Interviewer: What chemical problem does this site pose?

Designer: The target, a PAS domain-containing protein from Rhodospirillales, mixes nonpolar patches with charged side chains and exposed backbone. A binder has to cover the former while finding partners for the polar groups it takes out of water. Every structure and binding change here is computed by a model that judges predicted interfaces, and none is measured.

Interviewer: The target sequence is: MADRPYRDFERADQAQTDKARLLFEYWLRLKRNGRPGPRTAFDPTEVPALLSSLLLGDIEADPFRVFFRLVGTKVAAFSRLDFSGRYLDALDYKGRDSIEWLECYRTLHATQIGIIGVNRVTWPDEAPMEYEFALLPLERDGDPAGSFIAIEVYDQLDPHLIEEMPEVRVFPNG

Our first template, a 66-residue minibinder with two helices, is: MDEEEEFGKMFDAFLDFRNDANEYYQKNPLDPEEWKKLQEEKDKQMDDMVDILKEWKEEQKKKEAK

The predicted pose of the binder on its target:
Amino acid sequence: MADRPYRDFERADQAQTDKARLLFEYWLRLKRNGRPGPRTAFDPTEVPALLSSLLLGDIEADPFRVFFRLVGTKVAAFSRLDFSGRYLDALDYKGRDSIEWLECYRTLHATQIGIIGVNRVTWPDEAPMEYEFALLPLERDGDPAGSFIAIEVYDQLDPHLIEEMPEVRVFPNG
Amino acid sequence: MDEEEEFGKMFDAFLDFRNDANEYYQKNPLDPEEWKKLQEEKDKQMDDMVDILKEWKEEQKKKEAK
């Protein structure tokens, strides 16, 4: 069994960063009957401190596509691209990421289980950088993972720990 | 639940406005300093939108109390 660079996000204490933990706690308050809460229940006034680090978007079928509705300004700055209003498959993104994002979103959609991990980004002529990310499903139009809420946190990982970890981070399943 | 639907539509309209503006600047690129100032302006607009939504929710509570 191969480990992956991310794992199921099932408990708040799996988060390394405060922002990822707070997002998970907020997301739990949206859940209904053990299922992802509706996208329409998202309330930005409940999580104002997270908004600059958040992503919010939709997952489409046939073909499978990921659309970004909100890209927080810290995410845009790190990515060197504000990709809000764009599809994942249409980005002019110059980083090389250790996470295979399309597969990550496909997994989120198929399992309806949140995902947490660490992405490693290599930019041309720069040292690699790492950040914690989390993806959490939201229901849209009857699809229990037809939308998503996510976070990318660049400033709370231990830099020493990050540099000493293997390039490919793997988490046990479950 | 017309109130919850209307709340969501207000926020989604704001995001649509931001995304239309973002598309404009992709076609008309800003230099790095101007781009940075635009991100700061986006943060202020989001803070203002959050305040607007908070005030809207307070006004709905007052209407229900009447």
């Amino acid at each position: 069994m191969a480990d992956r660079p991310y794992r199921d996000f099932e408990r708040a204490d799996q988060a390394q960063t405060d922002k990822a933990r707070l997002l998970f706690e907020y997301w739990l308050r949206l859940k209904r009957n053990g299922r992802p809460g509706p996208r329409t229940a998202f309330d930005p006034t409940e999580v104002p401190a997270l908004l600059s680090s958040l992503l919010l978007g939709d997952i489409e079928a046939d073909p499978f596509r990921v659309f970004f509705r909100l890209v927080g300004t810290k995410v845009a700055a790190f990515s060197r691209l504000d990709f809000s209003g764009r599809y994942l498959d249409a980005l002019d993104y110059k980083g090389r990421d250790s996470i295979e994002w399309l597969e990550c979103y496909r997994t989120l959609h198929a399992t309806q289980i949140g995902i947490i991990g660490v992405n490693r980004v290599t930019w041309p002529d720069e040292a690699p950088m790492e950040y914690e990310f989390a993806l959490l499903p939201l229901e849209r139009d009857g699809d229990p993972a037809g939308s998503f809420i996510a976070i990318e946190v660049y400033d709370q990982l231990d830099p020493h720990l990050i540099e000493e970890m293997p390039e490919v981070r793997v988490f046990p399943n479950g | 639940m017309d109130e919850e639907e209307e709340f969501g539509k207000m926020f989604d309209a704001f995001l649509d406005f931001r995304n239309d503006a973002n598309e404009y600047y992709q076609k008309n690129p800003l230099d790095p300093e101007e781009w940075k100032k635009l991100q700061e302006e986006k943060d202020k607009q989001m803070d203002d939108m959050v305040d607007i939504l908070k005030e809207w929710k307070e006004e709905q509570k007052k209407k229900e109390a009447k």

How does the candidate F7D+D12S+Q39E+K42R fare?

Designer: It comes out far behind in the prediction. Binder Phe7 lies against target Asp43 and Pro44, whereas Asp7 makes no lasting contact. Ser12 trades a salt bridge to target Arg39 for a hydrogen bond to Arg69. Glu39 only grazes target Thr73 and Ala77, and Arg42 keeps the bridge to Asp82 but leaves Thr73. Replacing a ring with an acid near an acidic target residue may be costly, but no substitution is isolated.

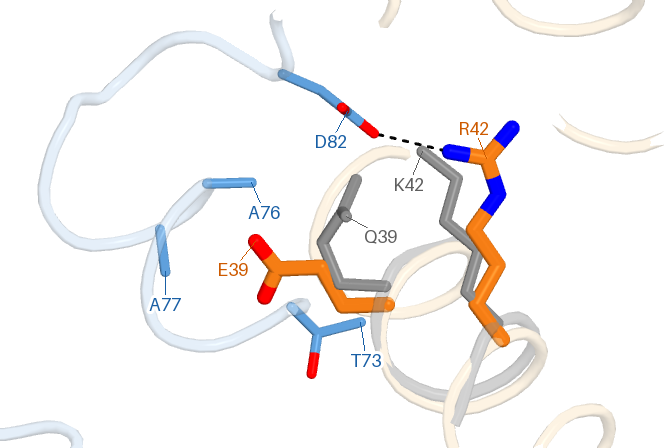
K42R and Q39E near target Thr73, Ala76, Ala77 and Asp82, with old side chains gray, new ones orange and target residues blue. These views use one predicted model apiece and draw its polar contacts as dashes; the text counts only contacts that most of the models share.

Interviewer: What about E64A, at the end of the second helix?

Designer: The prediction is about level. Neither glutamate nor alanine engages the target there, so the template stays.

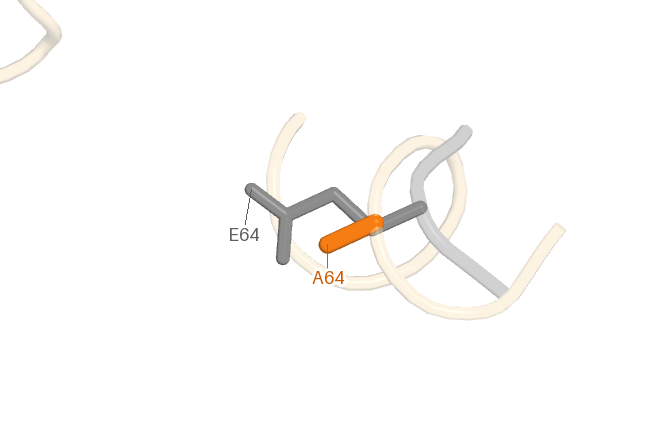
E64A, with no target residue close enough to draw.

Interviewer: And G8S, in the first helix?

Designer: This candidate comes out ahead in the prediction and becomes the template. Glycine has no stable contact, but serine rests against target Thr40, and binder Glu4 now touches and hydrogen-bonds to that threonine too. A small side chain plausibly fills a gap, and replacing flexible glycine may also steady the helix.

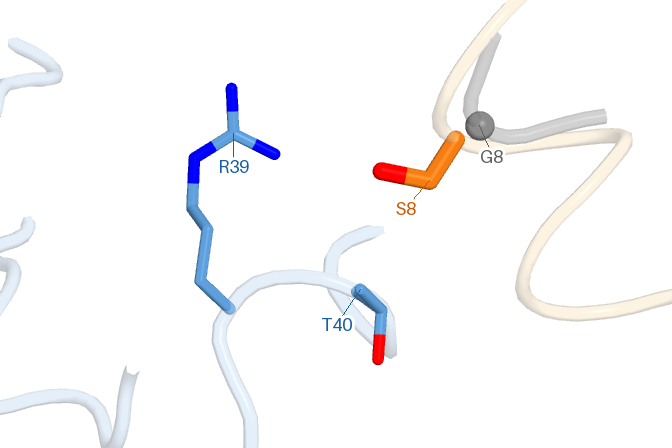
G8S beside target Arg39 and Thr40.

Interviewer: What does Q39L do in the second helix?

Designer: It leaves the prediction essentially unchanged. Binder Gln39 only brushes target Thr73 in this template, while leucine sits against Thr73 and Ala77. Binder Lys42 loses its hold on Thr73, though, so the changes may offset each other. Gln39 stays.

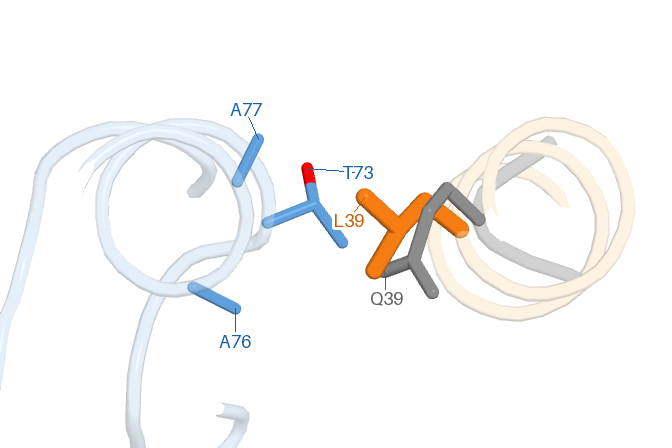
Q39L with target Thr73, Ala76 and Ala77.

Interviewer: How does W35F compare?

Designer: It comes out neither ahead nor behind. Binder Trp35 skims target Asp82, and the smaller phenylalanine settles against Ala76, Leu81 and Asp82. Lys42 of the binder again leaves Thr73. The added packing brings no predicted advantage, and the template stands.

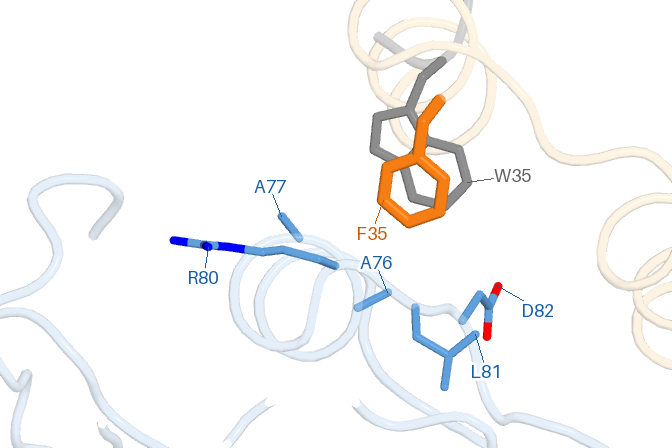
W35F among target Ala76, Ala77, Arg80, Leu81 and Asp82.

Interviewer: What happens with D12Y, in the first helix?

Designer: The candidate draws level in the prediction and isn't kept. Binder Asp12 forms a salt bridge with target Arg39, whereas tyrosine lies against Arg39 and Arg69, and binder Phe11 reaches target Leu56. Aromatic rings pair well with arginine, so that packing may make up for the lost bridge.

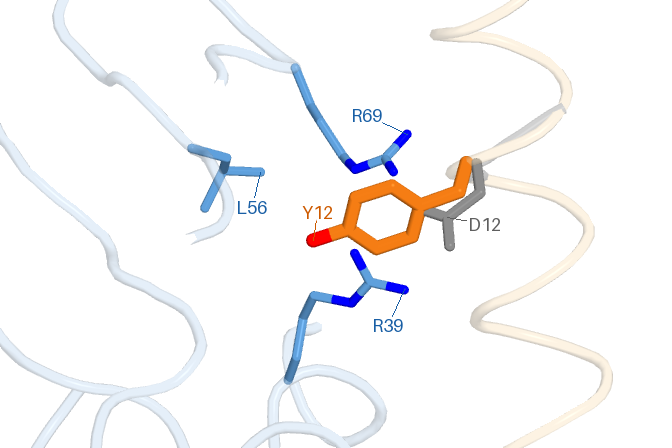
D12Y near target Arg39, Leu56 and Arg69.

Interviewer: And shortening a side chain with K54S?

Designer: The prediction hardly moves. Binder Lys54 leans on target Thr45, which serine scarcely reaches, so this contact appears to contribute little. The template keeps lysine.

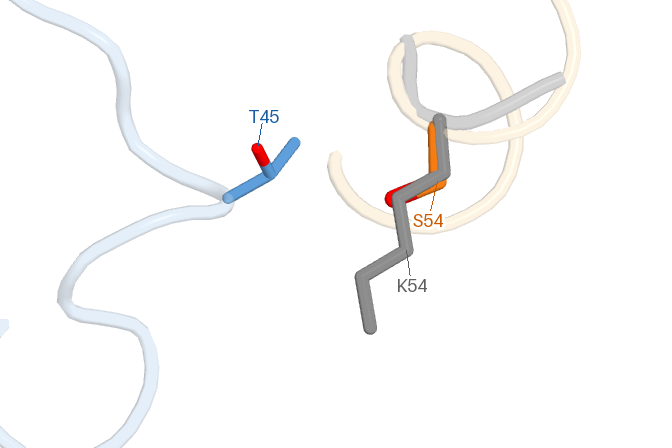
K54S beside target Thr45.

Interviewer: Where does D12N+L15E+R18Y+N22L land?

Designer: Far behind the template in the prediction. Binder Leu15 covers target Arg69 and Leu70, but Glu15 instead bridges to Arg39, which Asn12 all but releases. Tyr18 fits against target Leu70 more closely than arginine does. Leu22 still touches target Asp82 but cannot make asparagine's hydrogen bond to Ser84. Binder Asp16 also loses its bridge to Arg69. Putting charge on a nonpolar patch while removing polar partners nearby could explain the drop, though the blame can't be divided.

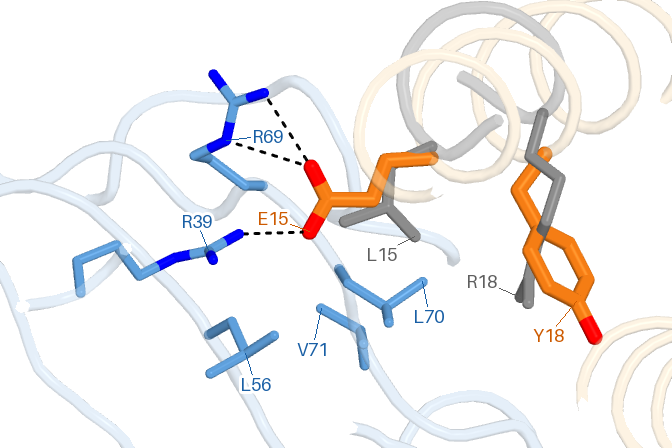
L15E and R18Y near target Arg39, Leu56, Arg69, Leu70 and Val71.

Interviewer: What about a ring in the second helix, K42F?

Designer: It comes out about even. Binder Lys42 touches target Thr73 and bridges to Asp82, while phenylalanine hardly meets either. Binder Arg18 gains a hydrogen bond to the backbone of target Val71, and binder Met46 reaches target Leu70, which may compensate. Lys42 stays, but its bridge looks dispensable.

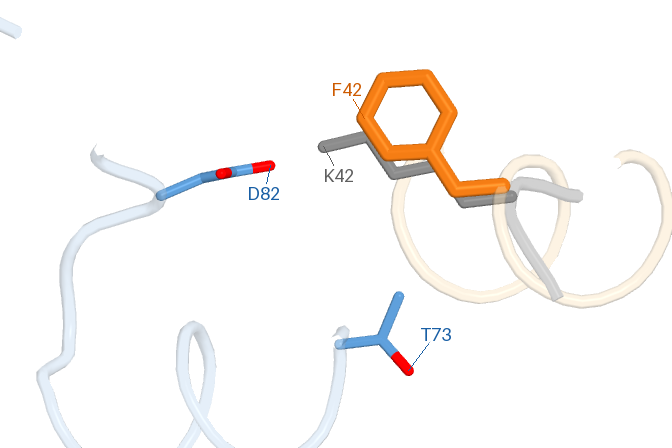
K42F with target Thr73 and Asp82.

Interviewer: How does F7R+N19I+W35F+K54R do?

Designer: The prediction puts it ahead, and the whole set enters the template. Where Phe7 offers only packing, Arg7 hydrogen-bonds to the backbone of target Thr40, Ala41 and Phe42 and forms a salt bridge with target Asp43. Arginine's broad, positive tip suits backbone carbonyls beside an acid. Ile19 gives up asparagine's hydrogen bonds to target Arg69 and Ser84 and nestles against those residues and Gly85. Phe35 meets target Ala76, Arg80 and Leu81, and Arg54 keeps the Thr45 contact. W35F alone is level on this same template, which suggests the gain needs at least one of the others.

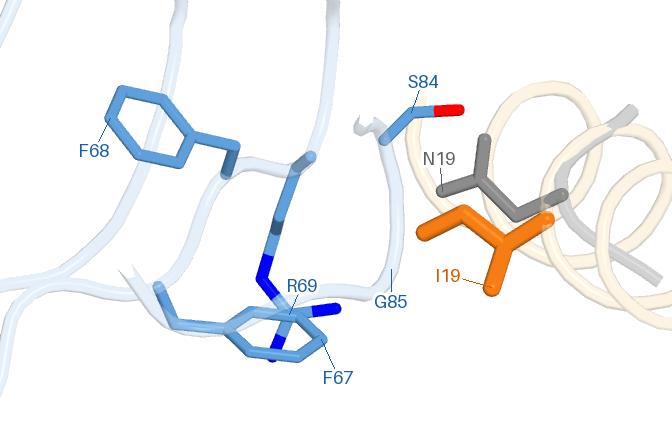
N19I with target Phe67, Phe68, Arg69, Ser84 and Gly85.

Interviewer: What about R7F+L15V+N22Q+Q26R, which restores the ring at position 7?

Designer: That candidate ties, roughly, and isn't adopted. Phe7 exchanges arginine's polar network for packing on target Asp43 and Pro44. Val15 keeps target Arg69 but loses Leu70, which binder Met46 picks up. Gln22 touches target Asp82 without asparagine's hydrogen bonds. Arg26 bonds to the backbone of target Ser84 but brings its charge close to Arg86, glutamine's former partner. So Arg7 isn't essential in every setting, and I wouldn't credit it alone for the previous gain.

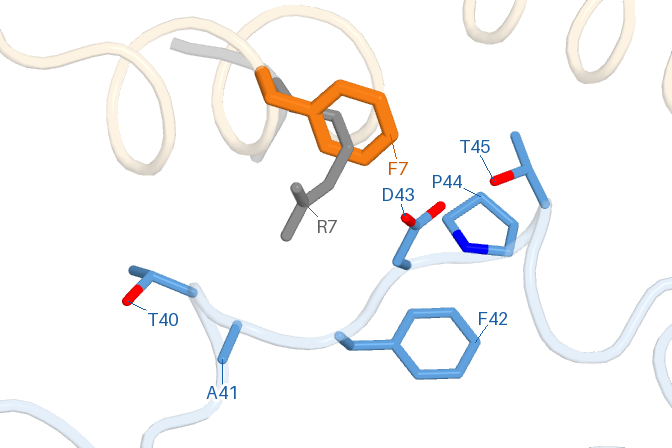
R7F along target Thr40, Ala41, Phe42, Asp43, Pro44 and Thr45.

Interviewer: Does D20A, in the first helix, change anything?

Designer: The prediction stays about where it is. Binder position 20 has no persistent target contact with either side chain, and Asp20 remains.

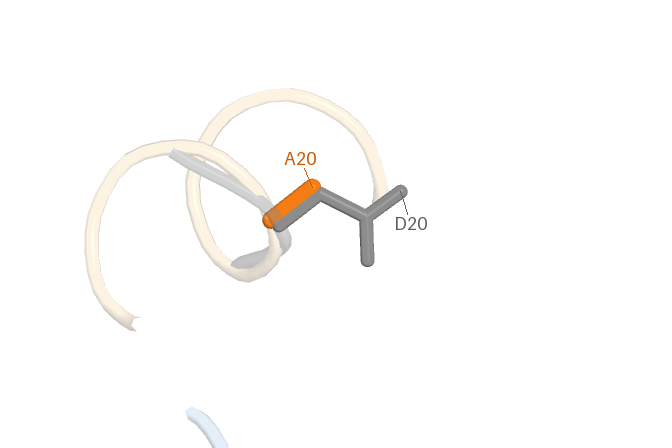
D20A, with no target residue near enough to show.

Interviewer: And W56F, late in the second helix?

Designer: It comes out level, so Trp56 is retained. Neither ring engages the target. At the other end of the binder's sequence, Glu4 gains a hydrogen bond to target Thr40 as Arg7 loses one, with no evident net effect.

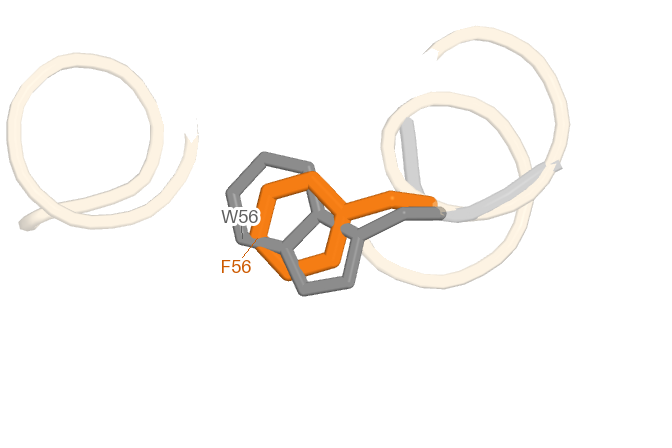
W56F, with no target residue within drawing range.

Interviewer: How about F17E+E34K+K36Q+Q39L?

Designer: Together they make no appreciable predicted difference and aren't kept. Binder positions 17 and 34 stay off the interface, and Gln36 only just reaches target Ala77. Leu39 extends glutamine's contact with target Thr73 to Ala76 and Ala77. Meanwhile, binder Leu15 slips off target Arg69, and a hydrogen bond to the Ser84 backbone passes from binder Asn22 to Gln26.

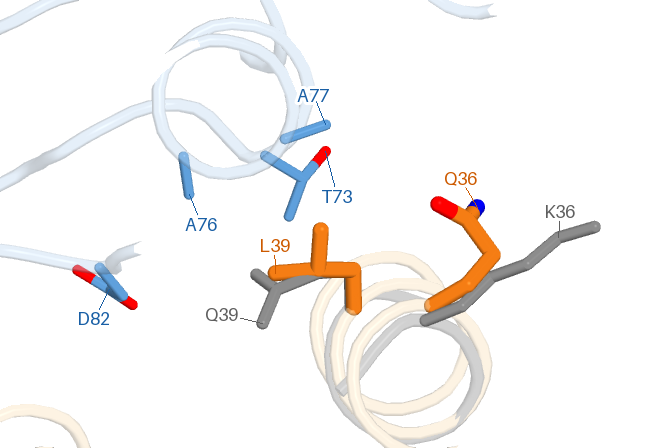
Q39L and K36Q near target Thr73, Ala76, Ala77 and Asp82.

Interviewer: And Q39L by itself on this template?

Designer: Level again in the prediction. Leucine covers target Thr73, Ala76 and Ala77, while binder Gln26 loses its hydrogen bond to target Arg86. This patch seems to accept a nonpolar side chain without rewarding it, and Gln39 stays.

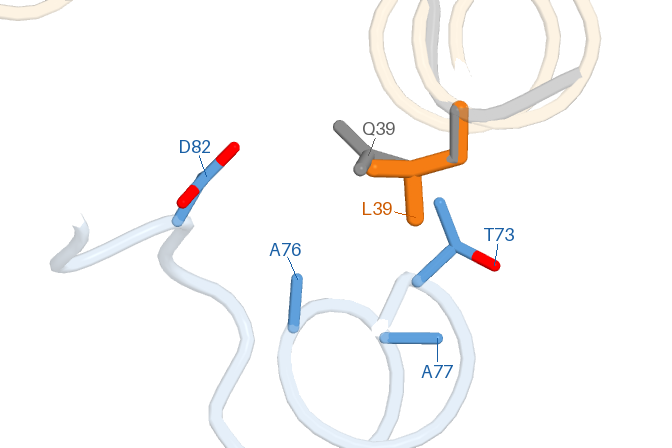
Q39L beside target Thr73, Ala76, Ala77 and Asp82.

Interviewer: What does L53I do?

Designer: It keeps pace with the template without replacing it. Both isomers lie against target Pro44 and Thr45, suggesting that this surface is indifferent to where the side chain branches.

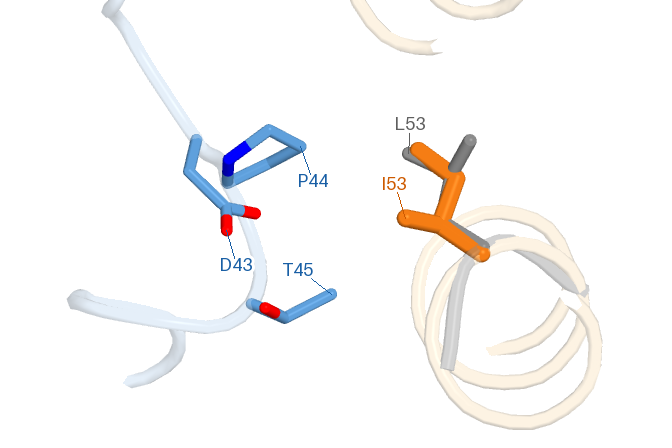
L53I near target Asp43, Pro44 and Thr45.

Interviewer: How does E4Y+R7E+I19Y+E23D compare?

Designer: It falls far behind in the prediction. Tyr4 loses glutamate's salt bridge to target Arg32 and only grazes Thr40. Glu7 gives up arginine's backbone bonds and sets a negative charge near target Asp43. Tyr19 keeps isoleucine's contacts, adding target Phe67 and a hydrogen bond to the Arg69 backbone, while Asp23 gains a bridge to target Arg86. Those gains don't rescue it. Repulsion at position 7 is a plausible cause, echoing the candidate with Asp7, but both acids come with other substitutions.

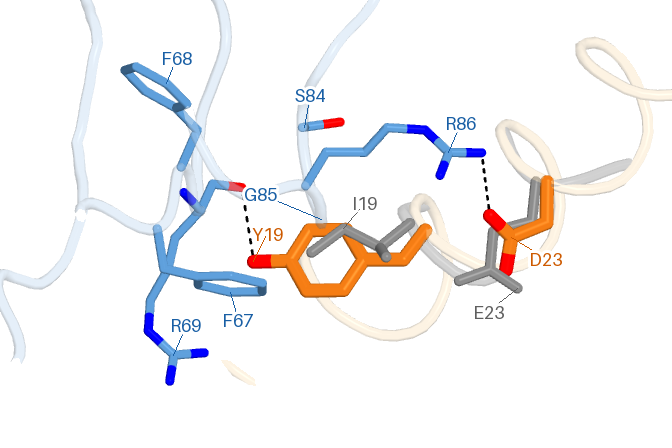
I19Y and E23D near target Phe67, Arg69, Ser84, Gly85 and Arg86, with the old binder laid onto the new pose.

Interviewer: What about P32K, at the start of the second helix?

Designer: The predicted result is much the same. Neither proline nor lysine makes lasting contact with the target, and Pro32 stays.

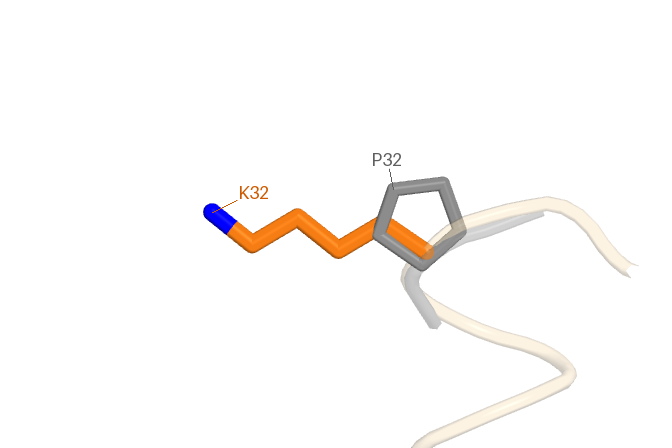
P32K, with no target residue close enough to appear.

Interviewer: And E4Y+I19V+D43E+M46R?

Designer: This one comes out behind in the prediction. Tyr4 replaces the salt bridge to target Arg32 with a hydrogen bond and leaves Thr40. The shorter Val19 keeps target Ser84 and Gly85 but loses Arg69, as does binder Leu15. Binder Glu43 preserves the hydrogen bond to target Thr73. Arg46 touches target Leu51 as methionine does, but puts a charge against a hydrocarbon. Any of these might contribute.

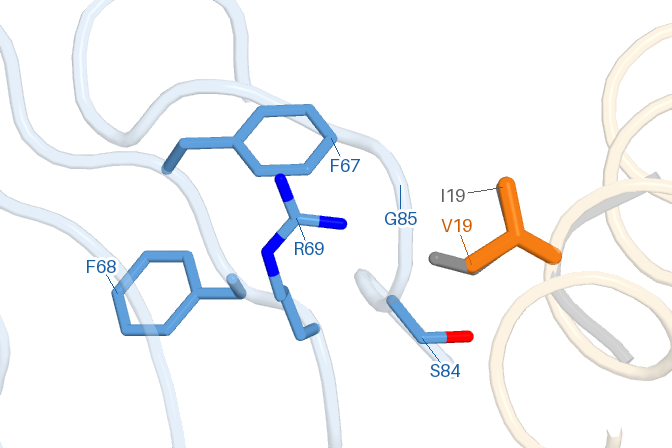
I19V with target Phe67, Phe68, Arg69, Ser84 and Gly85.

Interviewer: Which design does that leave?

Designer: The best overall carries G8S together with F7R+N19I+W35F+K54R. It comes out ahead of the start, with a confidently predicted interface, though whether it really binds is unknown.

Its sequence is: MDEEEERSKMFDAFLDFRIDANEYYQKNPLDPEEFKKLQEEKDKQMDDMVDILREWKEEQKKKEAK

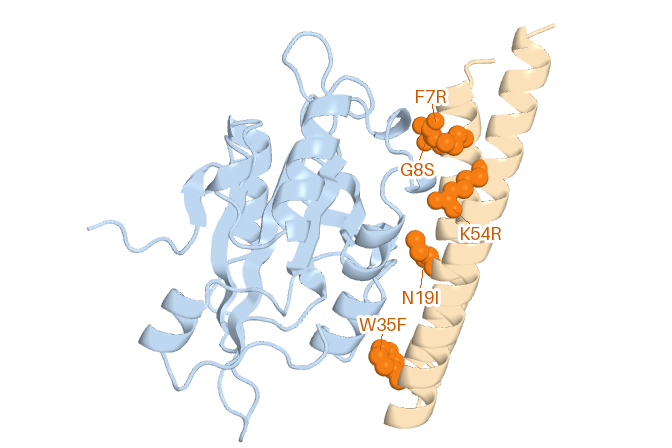
The whole final complex, with the target pale blue, the binder pale orange and side chains that differ from the start as orange spheres.

Interviewer: What does this target want from a binder?

Designer: The predictions favor a nonpolar middle bordered by matched polar groups. Binder Phe11, Leu15, Met46 and Leu53 cover target Phe42, Pro44, Leu51 and Leu70. Ile19 lies over target Ser84 and Gly85, and Phe35 against Ala76 and Leu81. Binder Glu4, Asp12 and Asp16 pair with target Arg32, Arg39 and Arg69, although tyrosine also serves at position 12. Binder Asn22, Gln26 and Asp43 hydrogen-bond to target Ser84, Arg86 and Thr73. Near target Asp43, binder Lys57 supplies positive charge, and position 7 takes arginine or, in some settings, phenylalanine. The only gain traced to a single substitution is serine at position 8, against target Thr40.

The predictions lean against acids at position 7, charges at 15 or 46, and tyrosine at 4, though all that evidence comes from combined substitutions. Extra packing at position 39 and changes away from the interface bring no predicted benefit.